# Shaping a minibinder against a mycobacterial SRPBCC protein

A tryptophan offers its broad indole ring from a helix of the target, an SRPBCC family protein from Mycobacterium. Around it lie phenylalanines, small nonpolar residues and a loop bearing arginines. The binder has 63 residues and meets this site with two helices and an N-terminal loop.

Target sequence: MPNGVRVEQSRTLPVTPEQAFRGIIEMDVPTMFRRRYGPIPPILNVSGRDSGDWRGTAGQTRVLELGPWGSIRETVVSVDEPHAWVYRITDFNGPLAVLLDKIEAEFLFRPAGTGTRITWRYNMFPRSRVAASALPAFGWFWRGYARQMLEELSSWLVG

Starting binder sequence: SPDFDVDDPEDLRKIYEGEALFDTIAKEVKKVEDADDDEEERAAALASVQRALAKLRKIIASL

In silico complex, binder last:
Amino acid sequence: MPNGVRVEQSRTLPVTPEQAFRGIIEMDVPTMFRRRYGPIPPILNVSGRDSGDWRGTAGQTRVLELGPWGSIRETVVSVDEPHAWVYRITDFNGPLAVLLDKIEAEFLFRPAGTGTRITWRYNMFPRSRVAASALPAFGWFWRGYARQMLEELSSWLVG
Amino acid sequence: SPDFDVDDPEDLRKIYEGEALFDTIAKEVKKVEDADDDEEERAAALASVQRALAKLRKIIASL
């Protein structure tokens, strides 16, 4: 199968893998994504849950609202607590809908000294050949956006 | 106040220009997808995508 366009961002935090994993699952998404980066807007709201409270368990889904970029749907694919959390992004209804078929995403949590290295990865599958040419540029901005989220997460979990 | 966390005002301006170029790229990609049989419309939209991408790559390289 052809690979999509891959990007990642990482940060090491002085917390255990369990704390980092729970932080990613339980974080207030609009707070962690309150800062825009280039064309990527803040996330304004989370809605559209299938069943009860969000627990980040396999099959659970949620909708993220990005204002000018419309919405996206996250669906949890697999959970290996506290090591990995795998999900995918579909149902784009803003300008991303023109560029993307889907995103396969994951968070990885590895011990690093006395702390944990959190790695956030996207594998972006373009909707068309012409859209594919735009994805590396989007990925460059996404790395800054992801860095900002990991900074907010660090402030929340450590501070 | 700015939403970016870059420290350099010149780099911030480049990020805003990048935003505008990205919006243009998305719009022109849609035109390519919608052109169907109209070869002139498709070619014009493709050329626009290519020009905007070239500008955006230059901005990214300068940051």

All structures and effects here come from computational prediction, and none has been confirmed by experiment. Every mutation is in the binder, and each mutant is compared with the baseline, the best design up to that point.

## 1. What does p.Asp5Glu do in the N-terminal loop?

The modelled interface deteriorates. The binder's Asp5 forms a salt bridge with the target's Arg147, despite lying near the target's negatively charged Glu151. Glutamate keeps the charge but loses the bridge and only grazes the target's Arg35. Its extra methylene may put the carboxylate out of register.

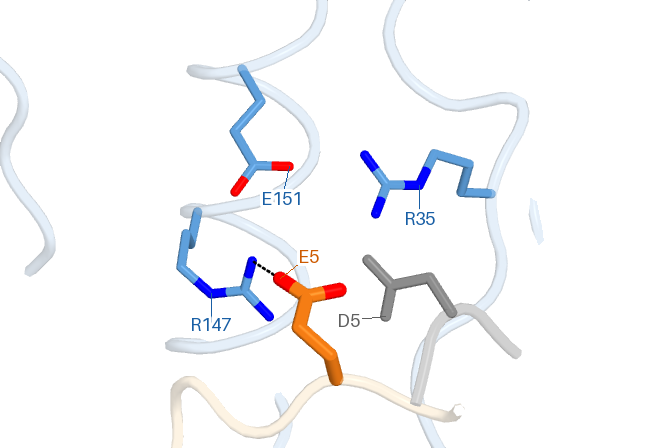
The p.Asp5Glu mutation beside the target's Arg35, Arg147 and Glu151, with the old side chain in gray, the new one in orange and target residues in blue. In every panel, a dashed line is a polar contact in that particular model; the discussion ignores those that don't recur across predictions.

## 2. How does p.Phe22Met/p.Leu56Tyr fare?

It is predicted to impair binding severely. In the baseline, Phe22 of the first helix rests against the target's Pro39, Trp69, Leu99 and Phe138, while Leu56 of the second meets the target's Ala137 and Phe141. The mutant cannot be placed reliably. Losing a flat ring or adding a bulky one could each disturb this nonpolar surface.

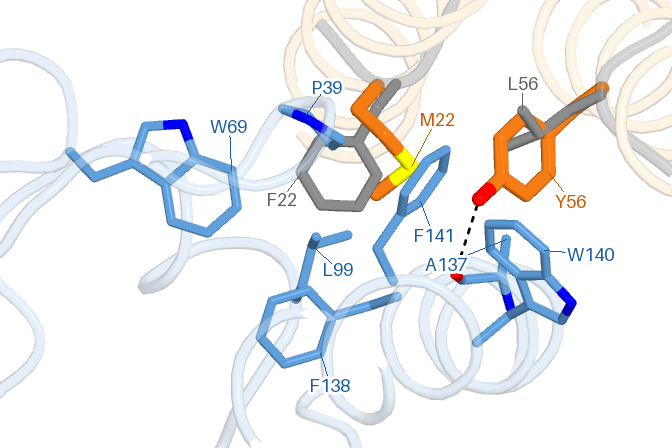
The p.Phe22Met/p.Leu56Tyr mutations with target residues including Pro39, Trp69, Phe138 and Phe141.

## 3. What follows from p.Asp5Ser/p.Phe22Ile?

The calculation disfavors the pair. Ser5 makes no lasting contact, so the salt bridge to the target's Arg147 is gone. The smaller Ile22 still reaches the target's Pro39 and Trp69, but no longer Leu99 or Phe138. Either loss could outweigh the new contacts that the binder's Ser1 and Pro2 make with the target's Arg147, Tyr37 and Trp140.

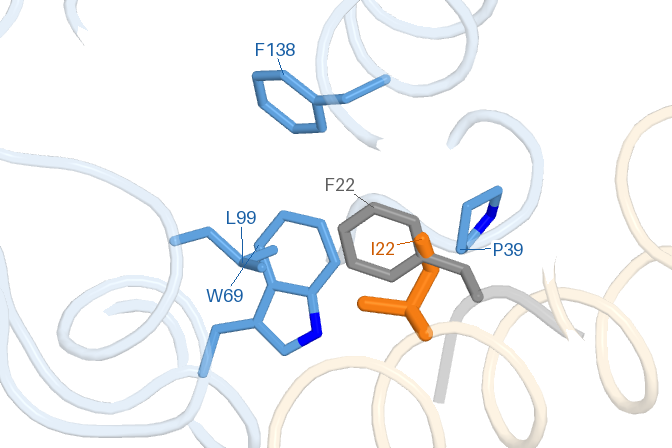
The p.Phe22Ile mutation with the target's Pro39, Trp69, Leu99 and Phe138.

## 4. What happens with p.Glu19Lys/p.Ile60Leu?

The result is a large predicted loss. The binder's Glu19 normally pairs with the target's Arg36, and its Ile60 lies against the target's Ala137 and Trp140. Lysine would set a positive charge opposite the arginine, and leucine branches differently from isoleucine. With no dependable model of the complex, both explanations remain conjecture.

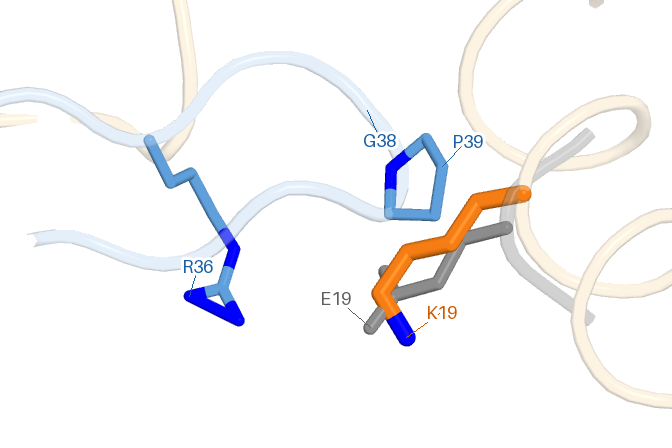
The p.Glu19Lys mutation with the target's Arg36, Gly38 and Pro39.

## 5. How does the first helix take p.Ile15Leu/p.Phe22Lys?

The modelled interface deteriorates sharply, leaving the binder's position uncertain. Its Ile15 had touched the target's Gly38 and Trp140, and Phe22 had filled the nonpolar patch around the target's Leu99 and Phe138. Burying a charge there is the likelier problem, although the leucine may contribute.

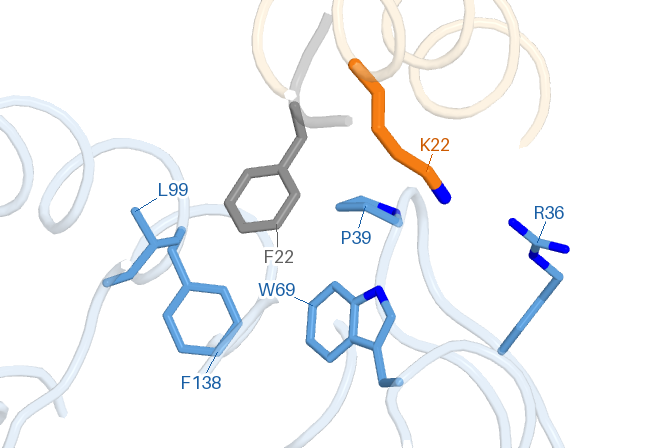
The p.Phe22Lys mutation with the target's Arg36, Pro39, Trp69, Leu99 and Phe138.

## 6. What is the effect of p.Ser1Gly at the tip of the chain?

Predicted binding is essentially unchanged, and the baseline stays. Neither serine nor glycine holds a consistent contact here. The binder's Pro2 gains a backbone hydrogen bond to the target's Tyr37 and settles against its Trp140, apparently without net benefit.

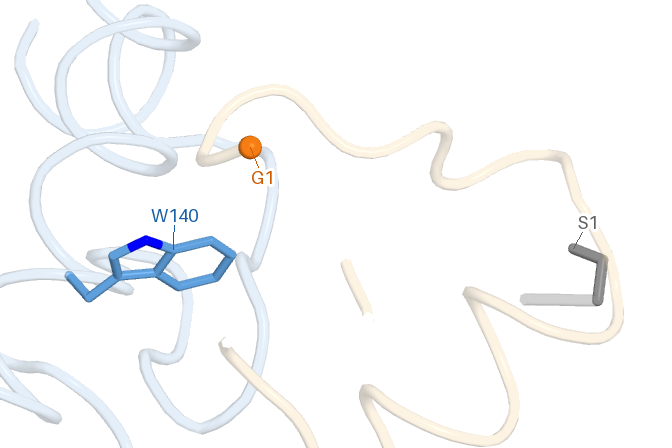
The p.Ser1Gly mutation with the target's Trp140.

## 7. Where does p.Asp3Arg/p.Asp23Gly lead?

The pair is predicted to boost binding greatly and becomes the baseline. The binder's Asp3 only brushed the target's Arg35 and Arg36. Arg3 forms a salt bridge with the target's Glu151 and lies along its Arg147, despite the positive charges of Arg147 and Arg35 nearby. The binder's Ser1 and Pro2 also engage the target's Arg147, Tyr37 and Trp140.

Position 23 stays clear of the target, so the new bridge is a plausible cause, but neither mutation is tested alone.

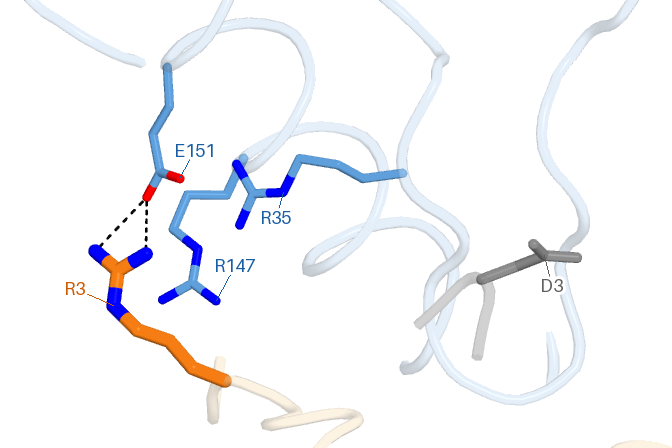
The p.Asp3Arg mutation with the target's Arg35, Arg147 and Glu151.

## 8. What do the two tyrosines of p.Glu19Tyr/p.Ile60Tyr bring?

They are strongly disfavored by the calculation, which finds no trustworthy arrangement of the complex. Tyr19 cannot reproduce Glu19's salt bridge to the target's Arg36. Tyr60 puts a large ring where isoleucine fitted among the target's Ala137, Trp140 and Phe141. Crowding at either position is possible.

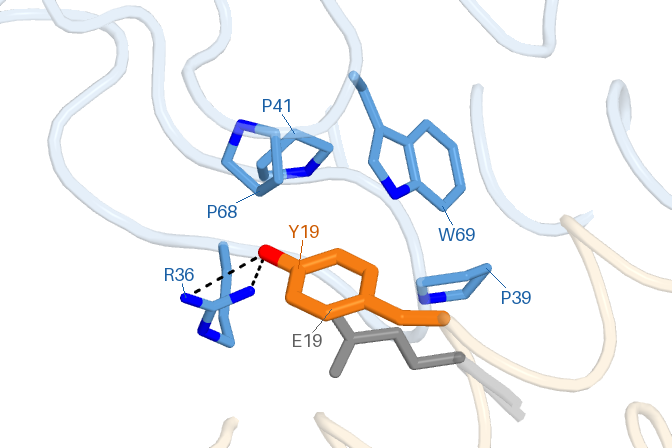
The p.Glu19Tyr mutation with the target's Arg36, Pro39, Pro41, Pro68 and Trp69.

## 9. How does p.Lys14Thr/p.Leu56Ile compare with the baseline?

The modelled interface improves, and both mutations are carried forward. The contacts do not explain why. Position 14 has no persistent partner before or after, and Ile56 touches the target's Ala137 and Phe141 more lightly than leucine did.

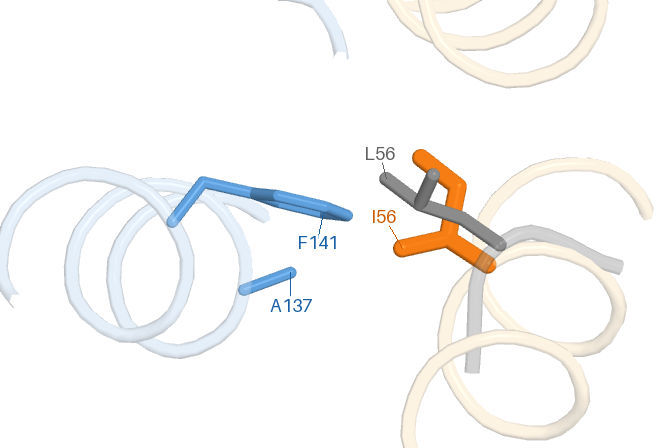
The p.Leu56Ile mutation with the target's Ala137 and Phe141.

## 10. What comes of p.Leu53Ile/p.Ile60Ala in the second helix?

Predicted binding falls steeply, and the binder has no well-defined placement. Its Leu53 had covered the target's Ser133 and Ala134. Isoleucine branches closer to the backbone and may fit there less well, while Ala60 is probably too short to replace Ile60 against the target's Trp140 and Phe141. Their shares of the loss cannot be separated.

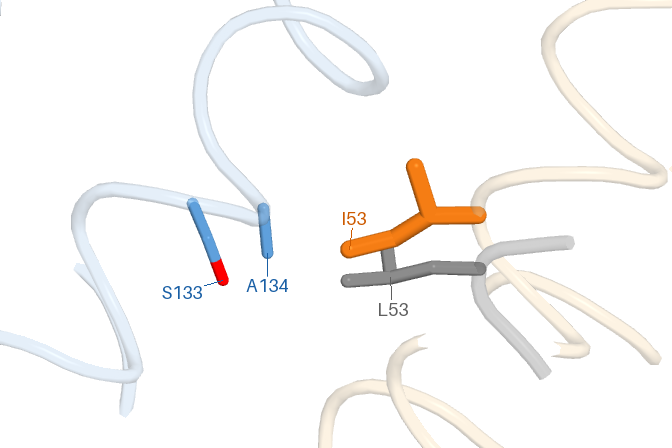
The p.Leu53Ile mutation with the target's Ser133 and Ala134.

## 11. How does the site respond to p.Glu19Trp/p.Leu63Tyr?

This mutant is predicted to diminish binding substantially. Trp19 gives up the salt bridge to the target's Arg36 and only skims its Pro39, Pro68 and Trp69. At the binder's C-terminus, Tyr63 meets the target's Trp140 as leucine did. That points tentatively to position 19, where a large ring finds little to lean on.

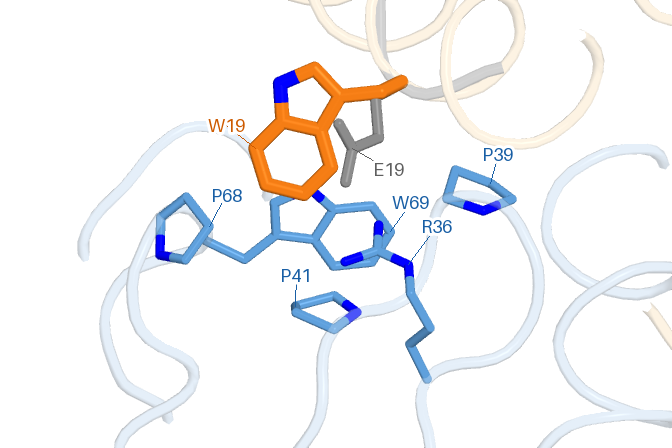
The p.Glu19Trp mutation with the target's Arg36, Pro39, Pro41, Pro68 and Trp69.

## 12. What does p.Ile15Tyr/p.Arg57Ile change?

It brings a large predicted loss. Tyr15 keeps isoleucine's contacts with the target's Arg36 and Gly38, and Ile57 drops only a faint touch on the target's Ser133. The binder's Glu33 also parts from the target's Ser128. These modest shifts hardly account for the size of the effect.

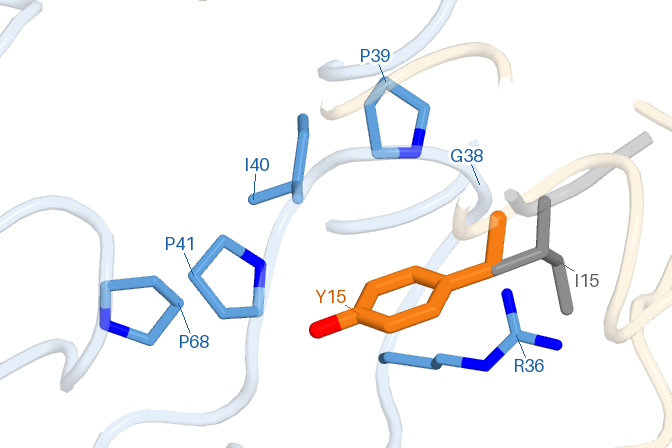
The p.Ile15Tyr mutation with target residues including Arg36, Gly38 and Pro39.

## 13. How do the charges of p.Ile15Arg/p.Glu19Asp play out?

The calculation disfavors them. Arg15 loses contact with the target's Gly38 and brings a positive charge up against its Arg36. The shorter Asp19 stays on the target's Pro39 but trades the Arg36 salt bridge for a hydrogen bond to the target's Trp69. Together they probably make the surroundings of Arg36 less hospitable.

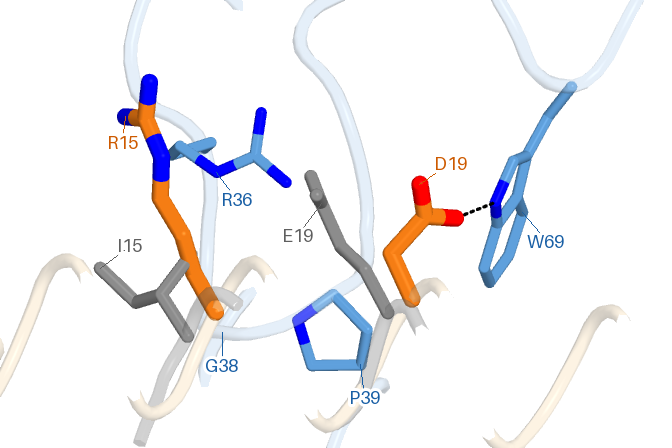
The p.Ile15Arg/p.Glu19Asp mutations with the target's Arg36, Gly38, Pro39 and Trp69.

## 14. What does p.Gly18Leu do in the first helix?

This single mutation gives a predicted gain and joins the baseline. Glycine, lacking a side chain, scarcely reached the target's Pro39, whereas leucine nestles against both Pro39 and Phe141. The binder's Phe4 also picks up the target's Phe141, though its Ile60 leaves the target's Ala137. Filling a nonpolar gap probably explains the gain, and leucine also suits a helix better than glycine.

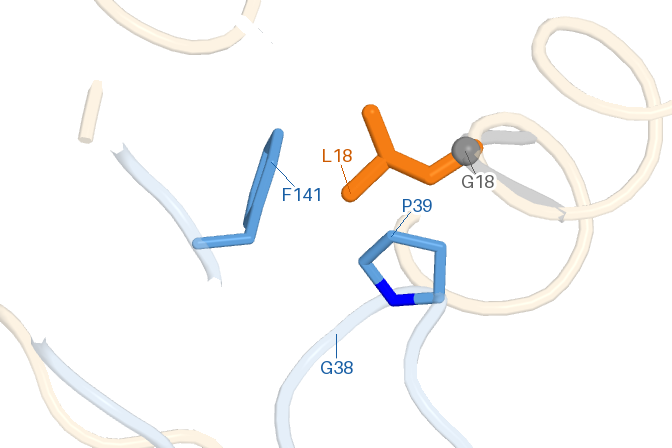
The p.Gly18Leu mutation with the target's Gly38, Pro39 and Phe141.

## 15. What difference does p.Ile25Val make?

The modelled interface is about as good as before, so the baseline is retained. Both side chains only graze the target's Leu99 and Ala134, which suggests that the deleted carbon contributes little. The binder's Ile60 regains the target's Ala137 without evident benefit.

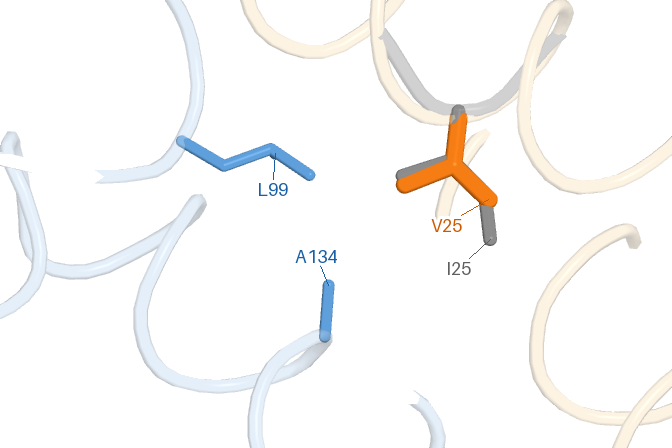
The p.Ile25Val mutation with the target's Leu99 and Ala134.

## 16. What becomes of the N-terminal loop with p.Ser1Trp/p.Phe4Thr?

The modelled interface deteriorates markedly. Trp1 takes over Phe4's place against the target's Tyr37, Gly38 and Phe141, while Thr4 makes only glancing contacts with the target's Arg35, Arg36 and Gln148. The backbone hydrogen bond at position 1 moves from the target's Arg147 to Tyr37, and the binder's Pro2 loses its hold on Tyr37 and Trp140. Supplying the ring from another position seems to cost the loop its other attachments.

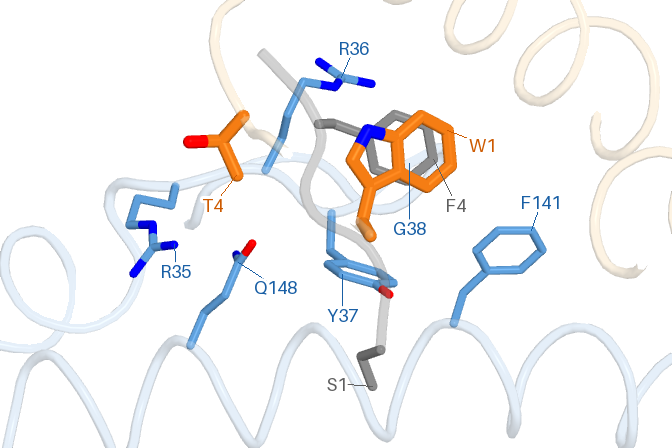
The p.Ser1Trp/p.Phe4Thr mutations with target residues including Tyr37, Gly38 and Phe141.

## 17. What is the outcome of p.Glu19Gln/p.Lys30Tyr?

The calculation is indifferent, and neither mutation is kept. Gln19 replaces the salt bridge to the target's Arg36 with a hydrogen bond and still touches its Pro39. Tyr30 meets the target's Val98 as lysine did, while the binder's Phe4 slips off the target's Phe141. Unless these effects cancel, length and hydrogen bonding may matter more than charge at position 19.

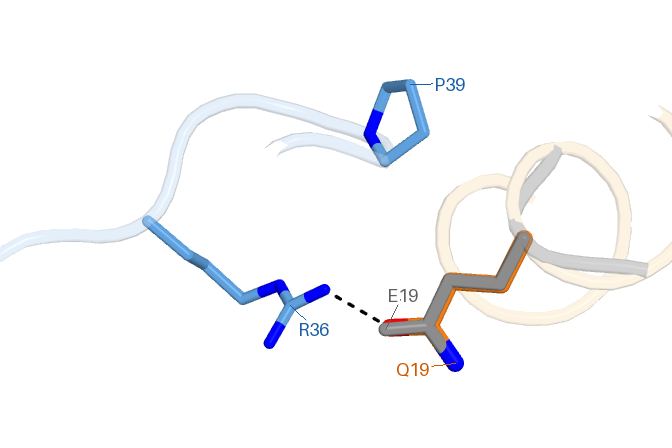
The p.Glu19Gln mutation with the target's Arg36 and Pro39.

## 18. How does p.Ile15Trp sit against the target?

It is predicted to impair binding. Trp15 keeps the contacts with the target's Arg36 and Gly38, but its neighbors pay. The binder's Val6 and Glu19 lose their contact and salt bridge, respectively, with Arg36, and its Phe4 leaves the target's Phe141. The indole appears too bulky for this junction.

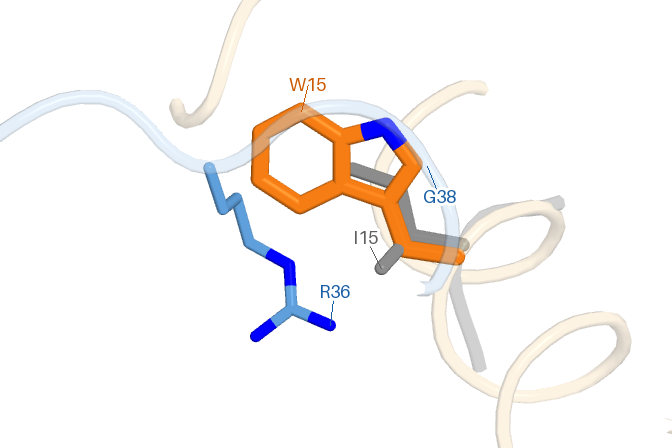
The p.Ile15Trp mutation with the target's Arg36 and Gly38.

## 19. What does p.Val6Thr/p.Gln50Met yield?

Predicted binding holds level, and the baseline stands. Thr6, similar in shape to valine, still leans on the target's Arg36. Met50 touches the target's Ser133 as faintly as glutamine did, so the interface has little reason to change.

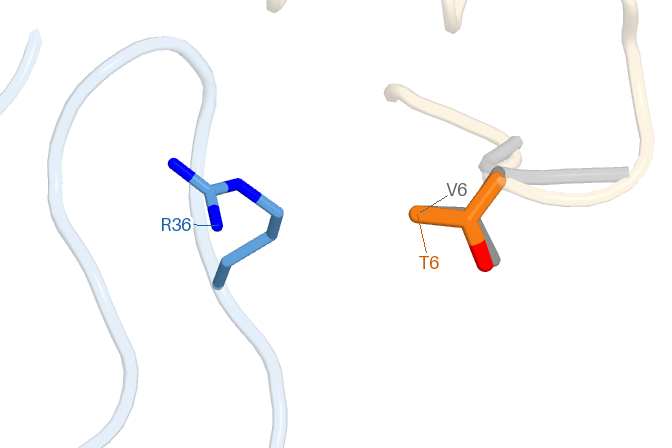
The p.Val6Thr mutation with the target's Arg36.

## The resulting design

The best design overall comes from mutant 14 and carries p.Asp3Arg/p.Lys14Thr/p.Gly18Leu/p.Asp23Gly/p.Leu56Ile. Its interface is modelled with confidence, and its predicted binding is far better than the starting design's.

Final binder sequence: SPRFDVDDPEDLRTIYELEALFGTIAKEVKKVEDADDDEEERAAALASVQRALAKIRKIIASL

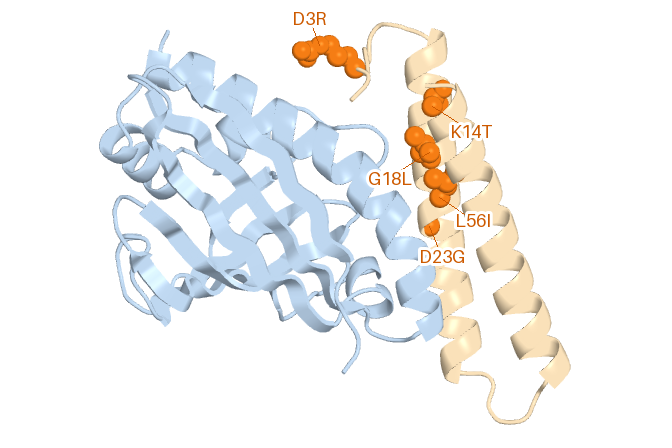
The whole final complex, with the target in pale blue, the binder in pale orange and side chains that differ from the start as orange spheres.

## What this target wants from a binder

The predictions favor close-fitting nonpolar side chains around the target's Pro39, Trp140 and Phe141. On the binder, that means leucine at 18, aromatic rings at 4 and 22, and aliphatic residues at 60 and 63. Leu18 has the cleanest evidence, since it is tested alone. The binder's Leu53 covers the target's Ser133 and Ala134, and its Val29, Val32, Leu46 and Val49, all untested, gather around the target's Val130.

At the charged edge, the favored design has Arg3 reaching the target's Glu151, with the backbone of Ser1 and Pro2 hydrogen bonded to the target's Arg147 and Tyr37. Aspartate does better than glutamate at 5 in the starting design, although it makes no steady contact in the final one. The target's Arg36 is best served by a compact Ile15 and by glutamate, or apparently glutamine, at 19.

The calculations argue against large rings or positive charges at binder positions 15 and 19, and against replacing Phe4, Phe22 or Ile60. Except for tryptophan at 15, those warnings rest on paired mutations, so they mark risks more than individual causes.